# Nanobody design against a UDP-binding domain

The target is the UDP-binding domain of a UDP-glucose/GDP-mannose dehydrogenase family protein from Actinomycetes.

Target sequence: MLLLGASYKPNIADTRETPALPVASGLLKSGADVVYHDPNVPEFAVGERELDRVERVEDGLREADLAILLQDHACYDPVRLVASRCLLLDTRGKLAGENIRHL

Starting nanobody, numbered sequentially along the chain: QVQLVESGGGLVRTGGSLRLSCAASGSESVILYFKWYRQAPGLQREWIATILIGNVLYYASSVEGRFTGSRENEETVYLYLNNLEPEDTAVYYCEVLELKRLEEYWGQGTQVTVSS

A model of the two together, with the target as the first chain:
């Protein structure tokens, strides 16, 4: 599982209300392996568990069974996300493609 | 095979409230999301709300503030419909995505009728 976007806002001090936290918690409780990417959040923890960070979005998309777009940062190029062919849940309503699921 | 049963529909007057439920059974793994849709006769199916894993809630603007989703447990969610209007009359459907198979399942729907 790859989570794209961990911040609520572009500042890491403002992760307190991020949807990434409860989503990651639920996935971890289900036994899923969870990694994340965010251009502005270098470290992300659920309780005492630090999630592994993916440095390059393309590498994370290649390895993931499902990606979830939680925050629509400028570094997430819609063309590249769709072209990756990774199954992707788009919570932002920005993407269209055969591999894209919407809310 | 996941099976869905929607319930809680009925006839109410304008301004009334209902609680819809969606119960999933036969899942081999956790459910990633529950989605609520509605469809009035002759109209396209309209997305209403999504309850994502971790109890993260999303609503369509047409119902935000009036409808509230909640998760009872791993296999059951509710949709509270408040301040109902005749325009809310529709069949309400639940959809789930099971995480292990990444397959979508639909229920048969529950009728909501709002009278003036």

All structures here are computer models, and every effect on binding is predicted from them rather than measured.

## CDR1 at a target strand

The first step is Tyr33→Met in the binder's CDR1, where the tyrosine rests against Leu89 on a target strand. This replacement is expected to help, and it is carried forward. Methionine keeps the Leu89 contact, although a salt bridge from binder Glu104 to target Arg101 disappears. A flexible, nonpolar chain may fit against the leucine more easily than a rigid ring with a hydroxyl.

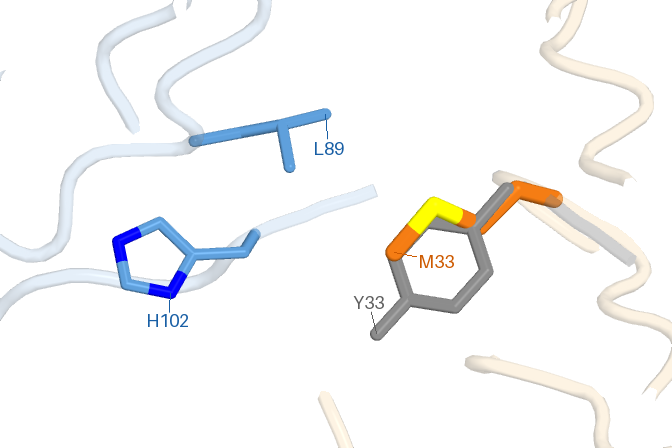
Tyr33→Met beside target Leu89 and His102, with the old side chain in gray, the new one in orange and target residues in blue. The close-ups each come from a single predicted structure, whose polar contacts are dashed; the text counts only contacts that most of the models share.

## CDR2 along the target helix

Ile53→Thr changes a CDR2 residue that lies against Gly26 and Leu27 in a target helix. Compared with the best design so far, it is expected to hurt, so isoleucine stays. Threonine holds on to target Leu27 but trades Gly26 for Val23. Glycine leaves an open patch on a helix, which a shorter, partly polar side chain probably covers less well.

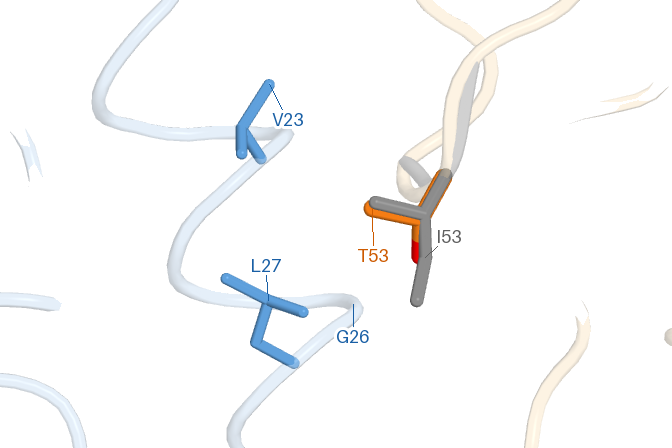
Ile53→Thr with target Val23, Gly26 and Leu27.

Ile53→Val removes a single carbon from the same side chain over target Gly26 and Leu27. This too is expected to hurt and is set aside. Valine keeps both partners, but contacts shift elsewhere: binder Leu32 and Leu99 gain target Leu89 and Leu66, respectively, while binder Trp47 and Thr50 lose target Leu103. Since valine is nonpolar, the pair of results suggests that isoleucine's length matters to how the binder sits.

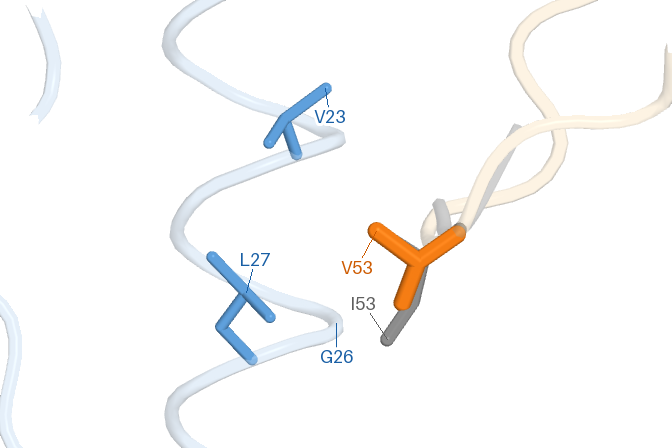
Ile53→Val with target Val23, Gly26 and Leu27.

Further along CDR2, Val56→Ser replaces a residue nestled against Pro22 and Val23 of the target helix. The step is expected to hurt badly, and valine is retained. Serine only grazes Pro22, and new contacts from binder Leu32 to target Leu89 and from binder Leu52 to target Leu103 do not compensate. A small hydroxyl side chain likely offers too little nonpolar surface for this patch.

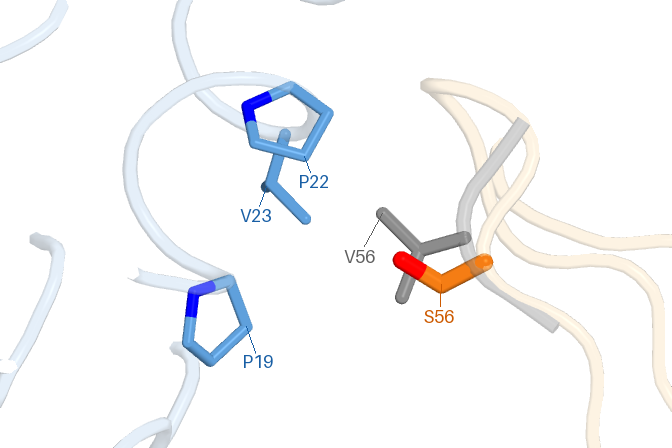
Val56→Ser near target Pro19, Pro22 and Val23.

Leu52→Val shortens another CDR2 residue that leans on target Val23. Binding is expected to be hurt severely, so the replacement is dropped. The model cannot place this variant on the target with confidence, leaving no contacts to interpret. Valine may lack the reach of leucine, or its branching close to the backbone may disturb the loop.

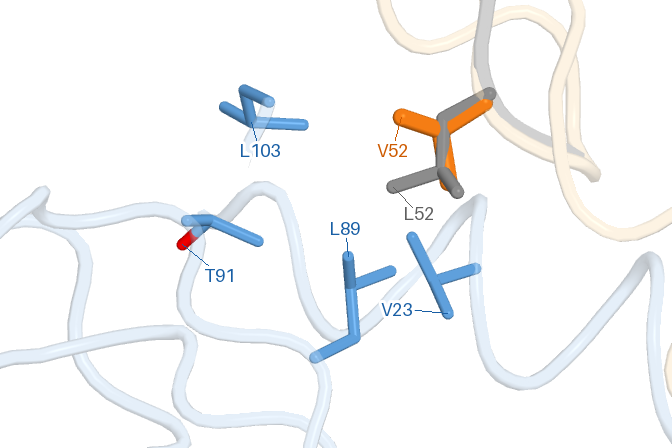
Leu52→Val among target Val23, Leu89, Thr91 and Leu103.

Val56→Tyr puts an aromatic ring where valine meets target Pro22 and Val23. A large loss is predicted, and the best design so far is unchanged. No reliable binding arrangement emerges. Taken with serine, the result suggests that this site wants a compact nonpolar group and has little room for a ring.

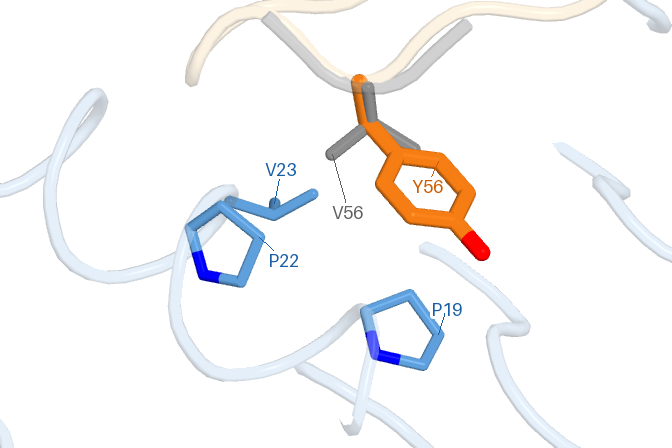
Val56→Tyr near target Pro19, Pro22 and Val23.

With Ile53→Tyr, the residue covering target Gly26 and Leu27 becomes much larger. This is expected to hurt a great deal and is not kept. The binder's position becomes uncertain, perhaps because the ring cannot lie close to the helix. Isoleucine is thus favored over both smaller alternatives and this larger one, which points to a close match in shape.

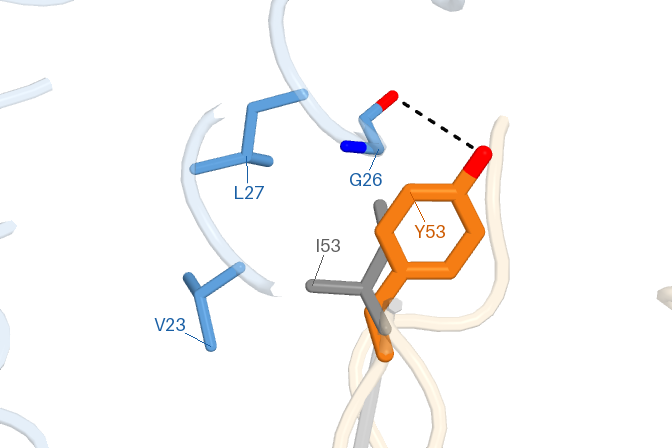
Ile53→Tyr with target Val23, Gly26 and Leu27.

Gly54→Val adds a side chain at a CDR2 position that only brushes target Pro22 and Gly26. The prediction is that it hurts greatly, so glycine remains. Again the model settles on no trustworthy complex. Glycine may allow a close approach to the helix, or a backbone turn that other residues adopt poorly.

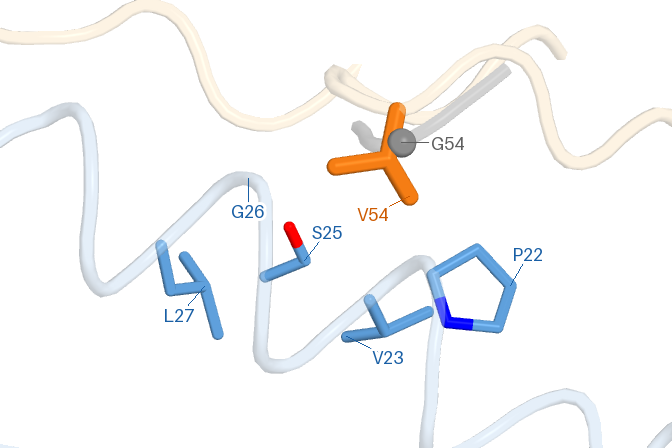
Gly54→Val facing target Pro22, Val23, Ser25, Gly26 and Leu27.

## CDR1 and CDR3 at polar neighbors

Val30→Ser alters a CDR1 residue that touches the target's Ser30, further along the helix. It is expected to help and joins Met33 in the best design so far. The binder's new serine forms a hydrogen bond with the target's serine. A small polar group plausibly suits this neighbor better than valine, whose side chain cannot hydrogen-bond.

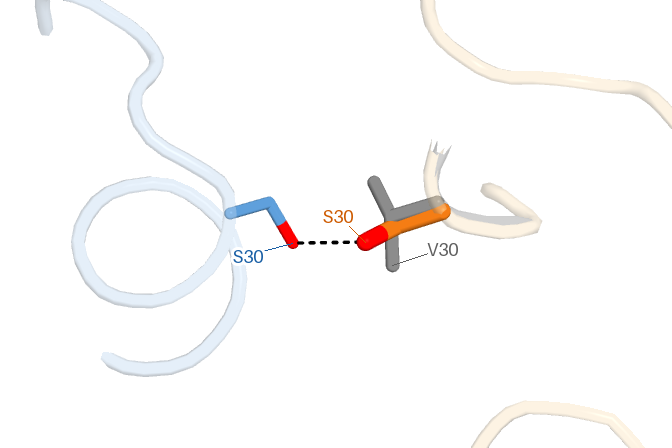
Binder Val30→Ser opposite the target's Ser30.

In the binder's CDR3, Leu102→His changes a residue that sits on target Leu66 and Leu87. Predicted binding is essentially unchanged, and leucine is kept. Histidine contacts the same leucines. The flat face of its ring may stand in for the aliphatic chain, suggesting some tolerance at this position.

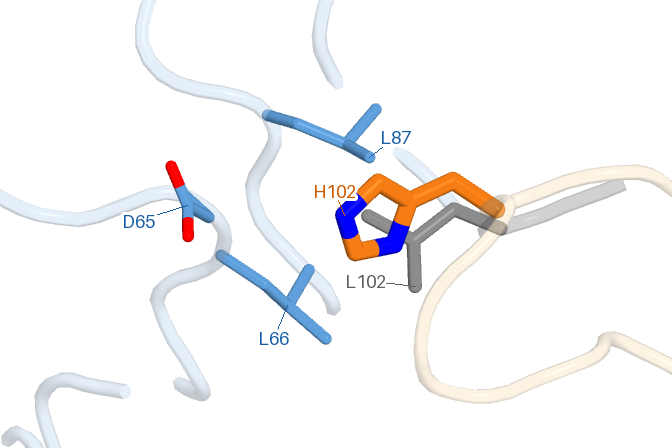
Binder Leu102→His with target Asp65, Leu66 and Leu87.

## Around the target's C-terminal residues

Tyr58→Asn removes a CDR2 ring that lies against target Thr91 and Leu103, the end of the target chain shown. This step is expected to hurt heavily and is discarded. Asparagine makes only glancing contact with either residue, while binder Leu102 picks up target Asp65. The likely cost is the loss of the ring's broad surface, which a short amide cannot supply.

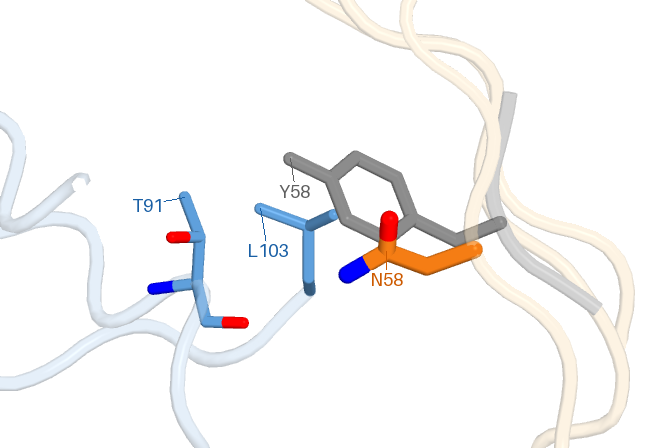
Tyr58→Asn with target Thr91 and Leu103.

Lys35→Ile replaces a CDR1 lysine that hydrogen-bonds to the backbone of target His102 and rests on target Leu103. It is expected to hurt, so lysine stays. Isoleucine loses both interactions and merely skims target Arg101, although that arginine gains a contact with binder Met33 and a salt bridge with binder Glu95. Lysine probably suits the site because it combines a long carbon chain with an amino group that can donate a hydrogen bond.

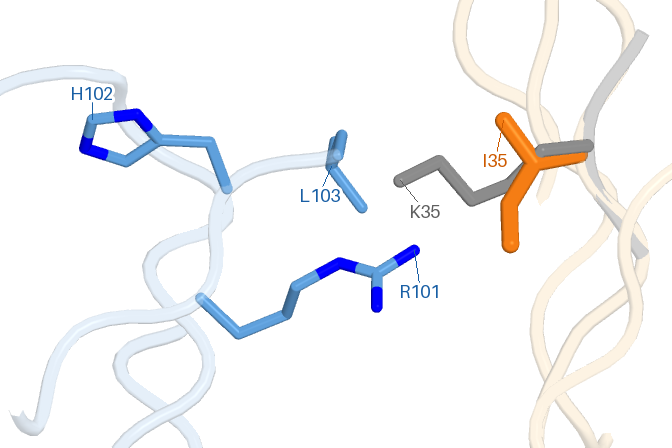
Lys35→Ile beside target Arg101, His102 and Leu103.

Leu97→Phe enlarges a CDR3 residue that has no consistent contact with the target. The replacement is expected to help, and the best design so far now carries Ser30, Met33 and Phe97. Phenylalanine lies against target Arg101, and binder Leu102 gains target Asp65, while the hydrogen bond between the binder's and target's Ser30 is lost. Aromatic rings pair well with arginine's flat, charged end and its carbon chain, so the new contact is a plausible source of the gain.

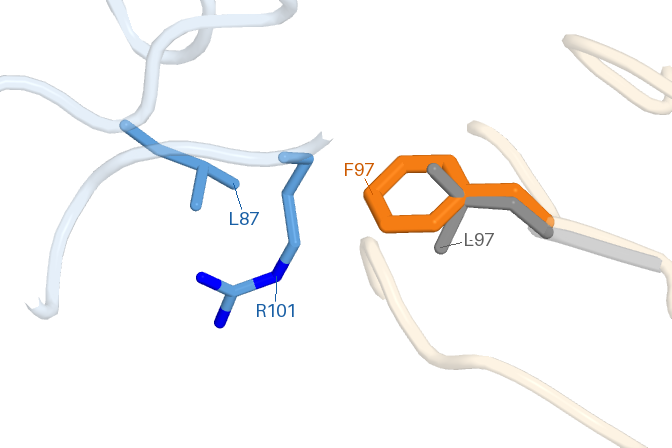
Leu97→Phe with target Leu87 and Arg101.

## The CDR2 glycine and the CDR1 strand contacts

Gly54→Asn returns to the binder glycine that lightly touches target Pro22 and Gly26. It is expected to hurt sharply and is not adopted. As with valine, the variant cannot be positioned with confidence. Asparagine is polar and often substitutes for glycine in turns, so the two results hint at a lack of room for a side chain, though a backbone effect remains possible.

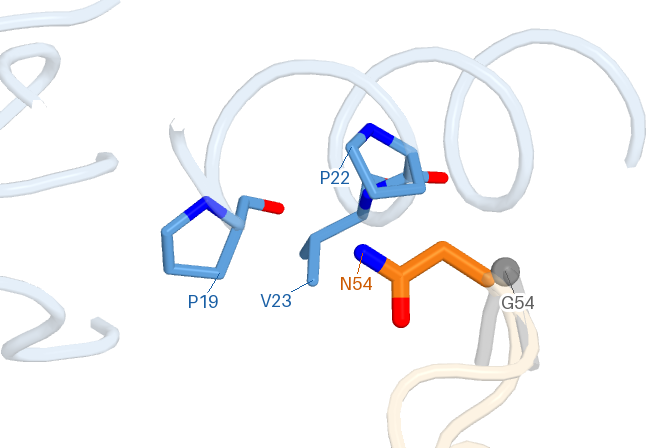
Gly54→Asn, with the variant laid onto the earlier design's pose, near target Pro19, Pro22 and Val23.

Met33→Tyr restores the starting residue where methionine contacts target Leu89, now with binder Ser30 and Phe97 present. The reversal is expected to hurt, and methionine is retained. Tyrosine still reaches Leu89, but binder Leu102 loses target Leu66. Methionine is therefore preferred in both backgrounds, possibly because its flexibility lets the surrounding residues settle more closely.

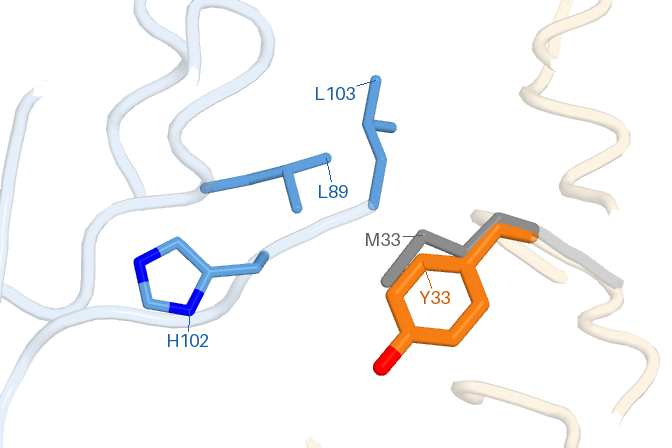
Met33→Tyr with target Leu89, His102 and Leu103.

Leu32→Ile moves the branch point of a CDR1 side chain in loose contact with target Leu27, Leu66, Ile68 and Leu89. The model expects it to hurt, so leucine remains. Isoleucine retains only faint contact with Leu66 and Leu89, and binder Leu99 loses target Leu27. Meanwhile the hydrogen bond between the two Ser30 residues returns, and binder Phe97 gains target Leu66. These mixed changes give no clear explanation, though leucine's shape may fit this nonpolar cluster better.

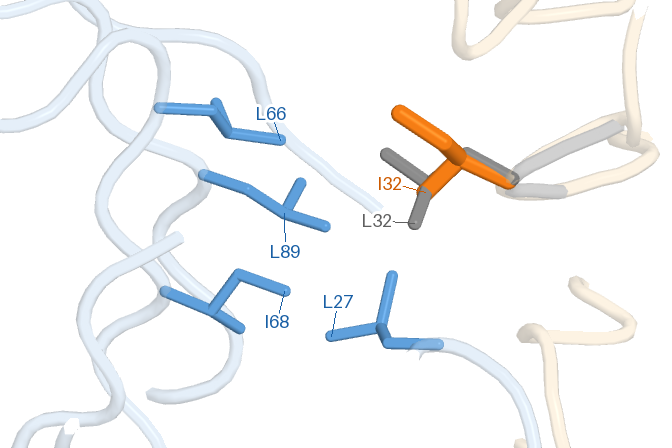
Leu32→Ile among target Leu27, Leu66, Ile68 and Leu89.

## The resulting interface

The best design overall carries Val30→Ser + Tyr33→Met + Leu97→Phe.

Its sequence is: QVQLVESGGGLVRTGGSLRLSCAASGSESSILMFKWYRQAPGLQREWIATILIGNVLYYASSVEGRFTGSRENEETVYLYLNNLEPEDTAVYYCEVFELKRLEEYWGQGTQVTVSS

It is predicted to bind far better than the starting nanobody, and the modelled interface is moderately confident. The salt bridge from binder Glu104 to target Arg101, lost in the first step, is present in this model.

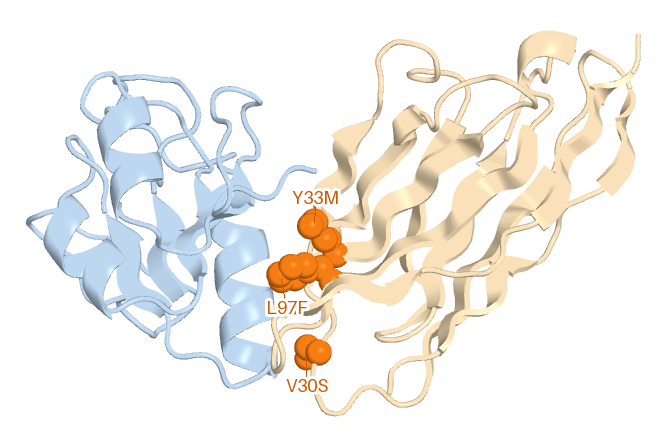
The whole final complex, with the target in pale blue, the binder in pale orange and the side chains that differ from the start as orange spheres.

## What the target wants

Along the target helix, the predictions favor closely fitted nonpolar side chains: binder Leu52 on Val23, Ile53 on Gly26 and Leu27, and Val56 on Pro22, with glycine at binder position 54. Every replacement tried at these positions is expected to hurt. Avoid shortening these side chains, making them polar, introducing tyrosine at 53 or 56, or adding a side chain at 54. Opposite target Ser30, serine is favored over valine, although its hydrogen bond does not persist in the final model.

Over the target's strands, the predictions favor flexible Met33 over tyrosine against Leu89, and leucine over isoleucine at binder position 32. Binder position 102, on target Leu66 and Leu87, appears more forgiving, with leucine and histidine about equal.

At the target's C-terminal end, the models favor the broad ring of binder Tyr58 against Leu103, which binder Trp47 and Thr50 also contact. They also favor the long hydrogen-bond donor Lys35 reaching the backbone of target His102, and aromatic Phe97 against target Arg101. Avoid a short polar residue at binder position 58 or a branched nonpolar one at 35, since each gives up its hold on this end of the target.